# Substitutions in a helical minibinder against a DUF5714 domain

The starting design was a 79-residue minibinder that rested mainly its third and fourth helices against a DUF5714 domain-containing protein from Bacillota.

Target sequence: MDYLSNLENDMKEICDDCCQKGSDNCNYRKCNIGFSKYVVENIKNKAIKSIEDGENLIPKDDLKYYEDKIIARGIANICKLCKECNTNHSENCVIALTRRSLEYTQLKDKIDYPGNILMYLMNVSKQNIELAQSIKNEYAHL

Starting binder: SLRAERDRLKAEAKAALRGYGRATGDQRLVRRLMKFVDYAAGNFTLENSIDLYQFIIEAAKGDKPKLELTADLYEEFAN

Structure prediction before any mutation:
């Protein structure tokens, strides 16, 4: 299973339906999907594993609507990537930054990833039980 | 100690689940969660077990969707 390719396809599906595609707002500084795509390119092409102060680079004012199920599928693939990666889950890790960028489309408050999917989804459910259930269902079928 | 706190919360989580079962009649859900409570004590860090037990204690006050999610997570991902 190639979770990175799944994530890229998920983001492509979002962008193909986006009414702001190609606009001045379609970039990694203003779009949470744009930021996620930027970070994924750094994983693939440059073997970069972390970005200093990366949390501050995540867009905080992207007000576009995103379908919960497509975002949940993206987060599930990222959680699978995190499980395959080594055990250092720093907040500047490019995998963590990608997950956090997708979270900002659906959640108000930051979710720490405590090193396993069970505890992560428990924490998501405190803010949004429907999103937690969607991620669980996608994660279980990967 | 942290281990003593974990052991206390484990007992409280089991008591809360028994209370939920008496109030709702959903003994199957309670049995599933009892297995997870025991599994976590042997397989999670002390900190994660404490967090799980606190979550179960709160959800057992009547939040069935959170209890069901927790049981599902155990069965799908812990085993």

All structures and binding outcomes were computed, and none was measured in a laboratory. Residues numbered above 100 belong to the target, and the others to the binder.

The binder's loop residue Phe44 lay on target Leu118 and Met119. From helix 3, Asn48 met Met119, and Phe55 met Met122 and Lys126. Helix 4 laid Leu69, Leu73 and Phe77 along a largely hydrophobic surface, while Asp72 and Glu76 sat against Lys136. Each variant was compared with the baseline, the best design up to that point.

## F77M

With F77M, the binder was predicted to hold the target more loosely. Phe77 had contacted target Ile117, Leu118, Lys136, Tyr139 and Ala140. Flexible methionine may have settled less readily on that surface, but the variant could not be placed reliably, and Phe77 stayed.

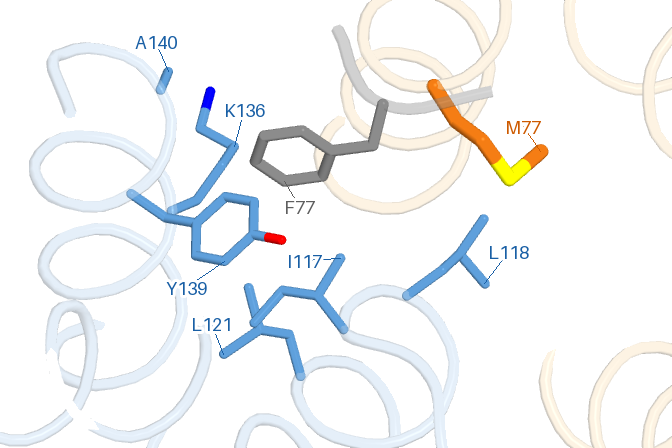
F77M is shown with the old side chain gray, the new one orange, and target Ile117, Leu118, Leu121, Lys136, Tyr139 and Ala140 blue. Here and below, any dashes link polar atoms that lie close in one sampled model; only those that persist from model to model count as bonds in the text.

## F77H

Introducing F77H was expected to weaken binding. Histidine kept a ring but brought polar nitrogens to a mostly nonpolar patch, a plausible cost. No dependable bound structure was available to check this, and the baseline stood.

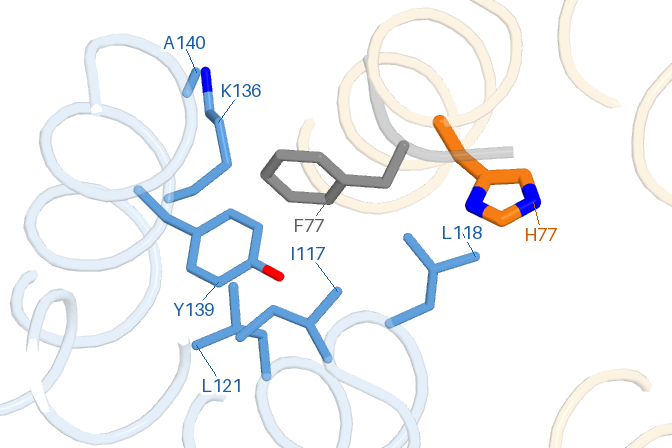
F77H is shown beside target Ile117, Leu118, Lys136 and Tyr139.

## D51A

D51A left predicted affinity about the same. Aspartate and alanine alike only grazed target Met119 and Met122 from helix 3, suggesting that the charge contributed little. The substitution was not kept.

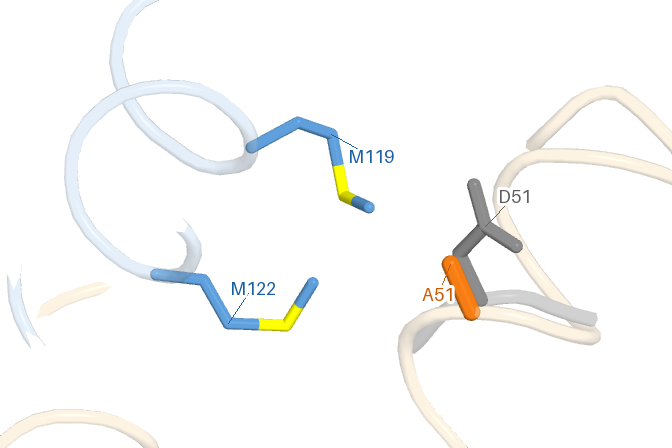
D51A is shown near target Met119 and Met122.

## L52M

The modelled binding of L52M paralleled the baseline. Leu52, in helix 3, had scarcely reached target Met119 and Met122, whereas the longer methionine rested on both. Binder Pro65 also met Ile129, and Asp72 formed a salt bridge with Lys136. These additions brought no evident benefit, so Leu52 remained.

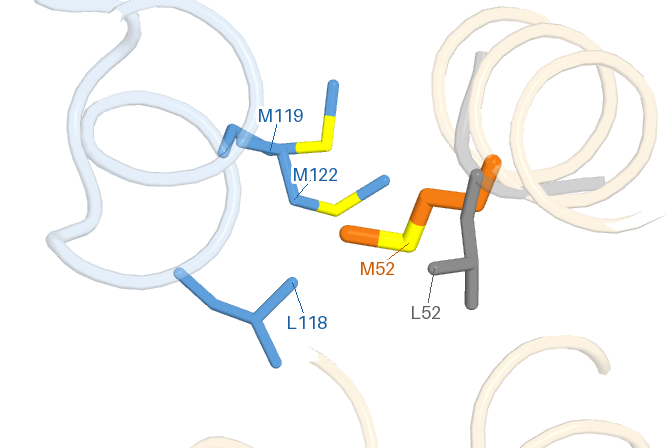
L52M is shown with target Leu118, Met119 and Met122.

## L69T

The computed binding outlook for L69T was strongly negative. Leu69 had lain against target Ile129 and Lys136. Shorter, polar threonine probably covered their hydrocarbon portions poorly, although the complex was too uncertain to show its contacts. Leucine was retained.

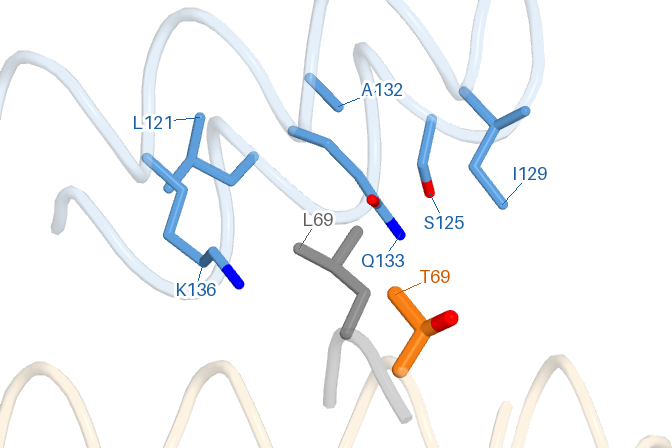
L69T is shown among target Ile129, Ala132, Gln133 and Lys136.

## F36L

With F36L, the binder was predicted to bind more tightly. Phe36, in helix 2, had only brushed target Leu118, but leucine packed against it. Binder Asn48 gained a hydrogen bond to the Pro114 backbone, Leu52 reached Met119, and Leu69 reached Ala132. Meanwhile, Glu76 lost its salt bridge with Lys136, and Phe77 drew away from Leu118 and Ala140. The smaller side chain may have let the helices seat differently. F36L became the baseline.

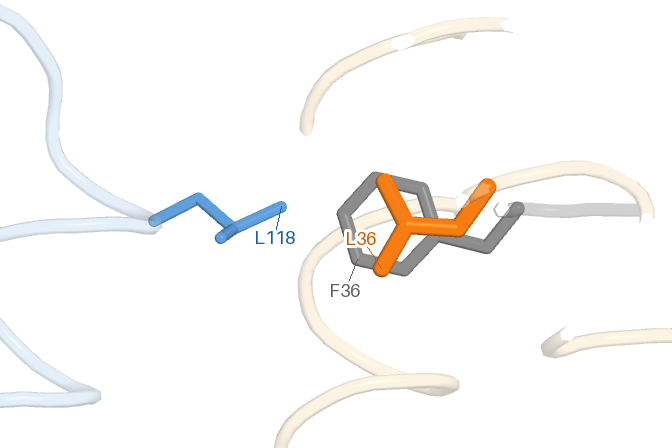
F36L is shown next to target Leu118.

## F55M

Introducing F55M was expected to weaken binding greatly. The Phe55 ring had covered target Met122 and Lys126, and methionine presumably could not replace that broad, rigid face. No trustworthy binding arrangement emerged, and Phe55 stayed.

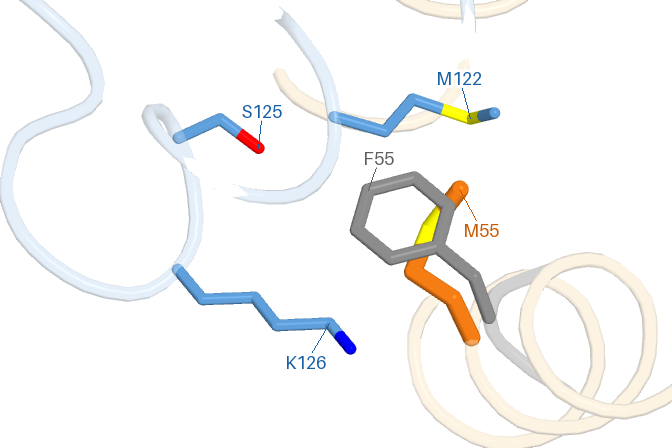
F55M is shown with target Met122, Ser125 and Lys126.

## L52F

Predicted affinity was maintained with L52F. Leucine had touched target Met119, whereas phenylalanine touched Leu118. Binder Pro65 and Lys66 gained contact with Ile129 and Ser125, respectively, but Asn48 lost its hydrogen bond to Pro114. Gains and losses may have cancelled, and the baseline was unchanged.

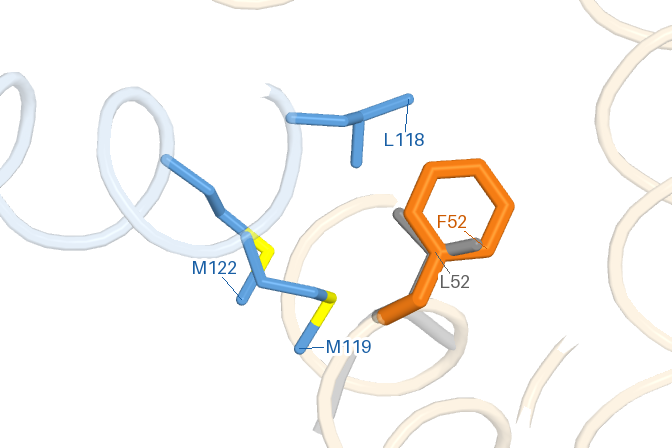
L52F is shown beside target Leu118, Met119 and Met122.

## T70L

In modelled binding, T70L far outperformed the baseline. Thr70, in helix 4, had made only glancing contact with target Leu118, while leucine settled against Met122. Replacing a short polar side chain with a longer hydrocarbon probably buried this hydrophobic patch better, even though binder Leu36 parted from Leu118 and Leu69 from Ala132. F36L/T70L became the baseline.

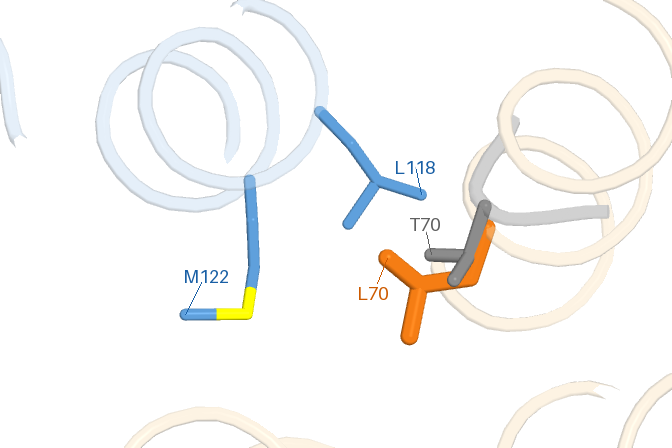
T70L is shown with target Leu118 and Met122.

## N48Q

The computed outlook for N48Q was neutral. The longer amide preserved both the hydrogen bond to the target's Pro114 backbone and the contact with Met119. Binder Asp51 moved against Met119 and Met122 and formed a salt bridge with Lys126, without apparent advantage. Asn48 was kept.

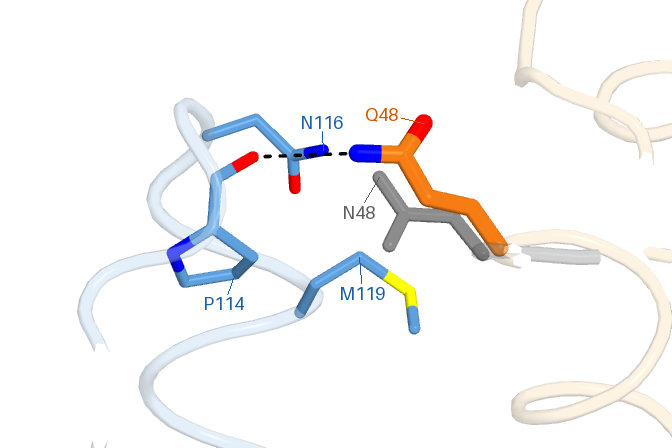
N48Q is shown near target Pro114, Asn116 and Met119.

## F55W

With F55W, the binder was predicted to bind far more loosely. Tryptophan still lay on target Met122 and Lys126, and binder Asp51 added contact with Met119 and a salt bridge with Lys126. The contacts did not explain the loss, though the larger ring may have fitted awkwardly. The variant was set aside.

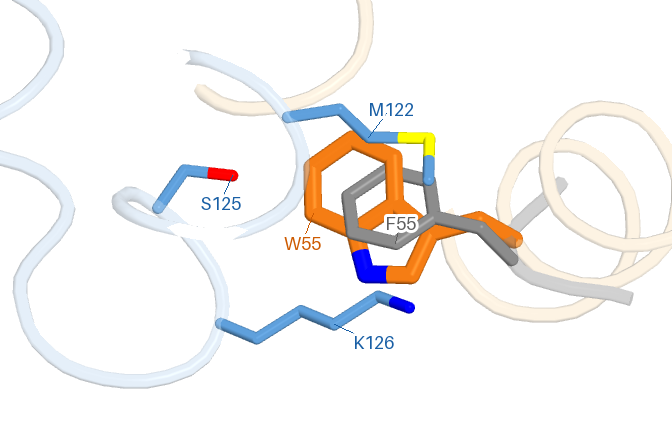
F55W is shown beside target Met122, Ser125 and Lys126.

## F55Q

Introducing F55Q was expected to weaken binding sharply. Glutamine kept contact with target Lys126 but lost Met122. Binder Asn48 lost its hydrogen bond, Leu52 left Met119, and Leu73 left Leu118. A salt bridge from Asp51 to Lys126 and a hydrogen bond from Lys66 to Ser125 did not compensate. Together with F55M and F55W, this suggested that both the shape and the nonpolar character of Phe55 mattered, and it remained.

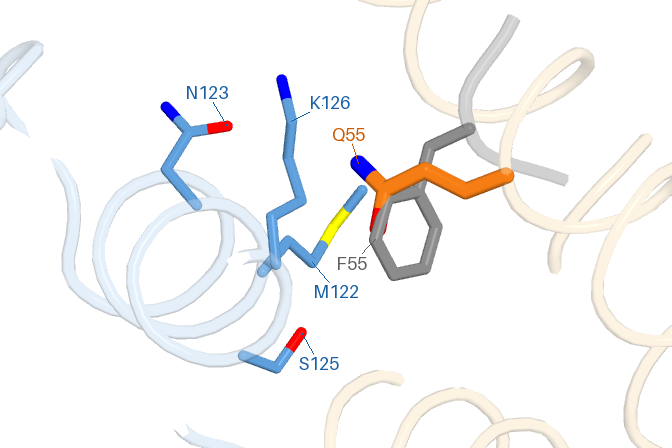
F55Q is shown with target Met122, Asn123, Ser125 and Lys126.

## D51A in the F36L/T70L background

In this background, D51A again left predicted affinity essentially unchanged. Neither side chain did more than skim target Met119 and Met122, consistent with a position at the rim of the interface. Asp51 stayed.

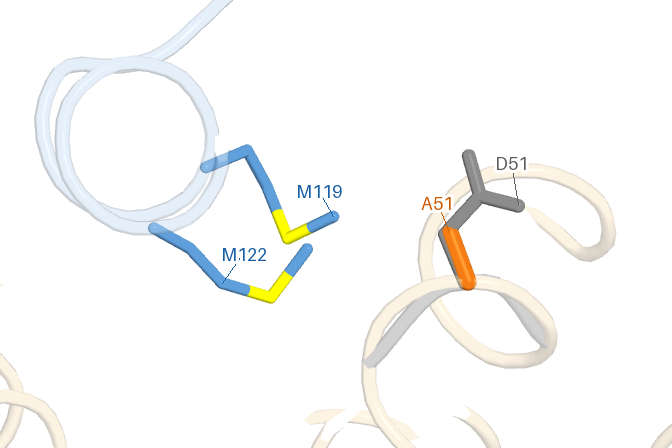
D51A is shown alongside target Met119 and Met122.

## F77I

The modelled binding of F77I surpassed the baseline. Phenylalanine had contacted target Ile117, Lys136, Tyr139 and Ala140, whereas isoleucine sat on Leu118. Binder Leu36 regained Leu118, Phe44 reached Asn116, and Pro65 met Ile129 as Leu69 left it.

A compact, branched hydrocarbon may have suited this site better than a ring or a flexible chain. Methionine and histidine, however, had been tried in the starting design, so the comparison was indirect. F36L/T70L/F77I became the baseline.

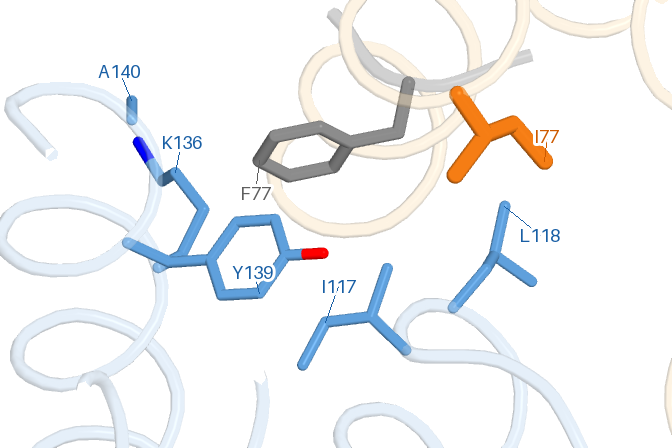
F77I is shown among target Ile117, Leu118, Lys136, Tyr139 and Ala140.

## L73V

For L73V, the computed outlook was neutral. Although smaller, valine preserved leucine's contacts with target Leu118, Leu121 and Lys136 and added Ile117, which probably explained the tolerance. It was not carried forward.

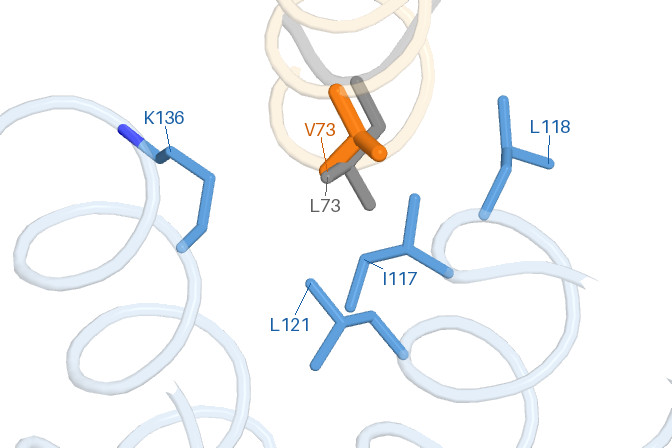
L73V is shown with target Ile117, Leu118, Leu121 and Lys136.

## L69V

With L69V, the binder was predicted to bind less tightly. Leucine had reached target Ala132 and Lys136, while valine touched Gln133 instead. Because nonpolar valine and polar threonine both fell short, leucine's reach or shape probably mattered here. Both replacements also branch at the beta carbon, which helices tend to disfavor. Leu69 was retained.

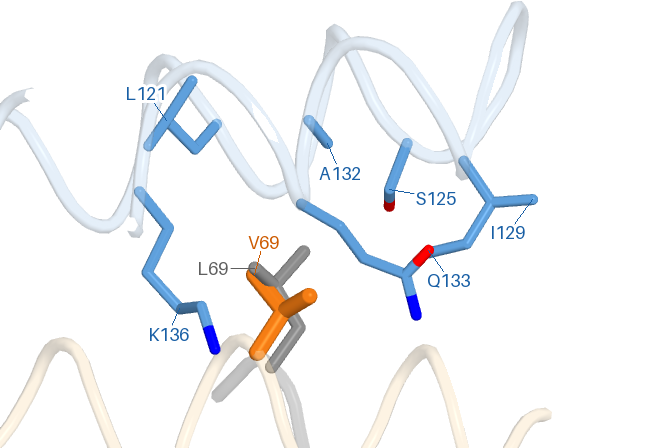
L69V is shown near target Ile129, Ala132, Gln133 and Lys136.

## F36L/T70L/F77I

The best design carried F36L/T70L/F77I. Its interface was modelled with confidence, and its predicted binding was far better than that of the start.

Final binder: SLRAERDRLKAEAKAALRGYGRATGDQRLVRRLMKLVDYAAGNFTLENSIDLYQFIIEAAKGDKPKLELLADLYEEIAN

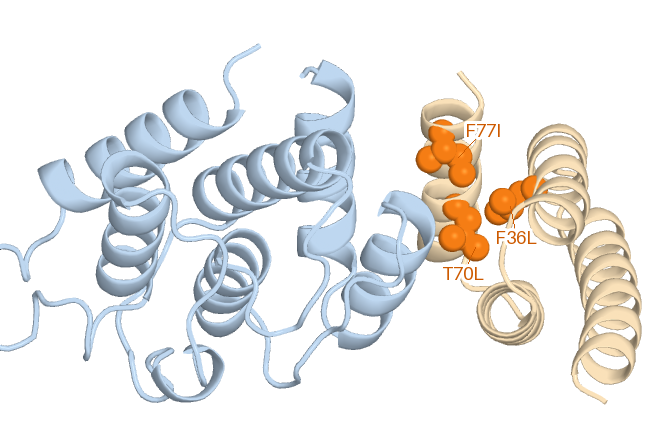
The final complex is shown with the target pale blue, the binder pale orange, and the substituted Leu36, Leu70 and Ile77 as orange spheres.

The predictions favored hydrophobic coverage of target Leu118, Met119 and Met122. Leucine at binder position 70 gave the largest gain, and leucine at 36 and isoleucine at 77 each improved on phenylalanine. Position 55 called for phenylalanine against Met122 and Lys126, and position 69 for leucine against Ala132 and Lys136. Phe44, the Asn48 hydrogen bond to Pro114 and the Asp72 salt bridge with Lys136 accompanied this core, though their individual contributions were not isolated.

There was latitude for glutamine at 48, alanine at 51, methionine or phenylalanine at 52, and valine at 73. The predictions argued against methionine, tryptophan or glutamine at 55, short beta-branched residues at 69 and, at least in the starting background, methionine or histidine at 77. Overall, they favored nonpolar side chains matched in shape to each site over added bulk or extra salt bridges.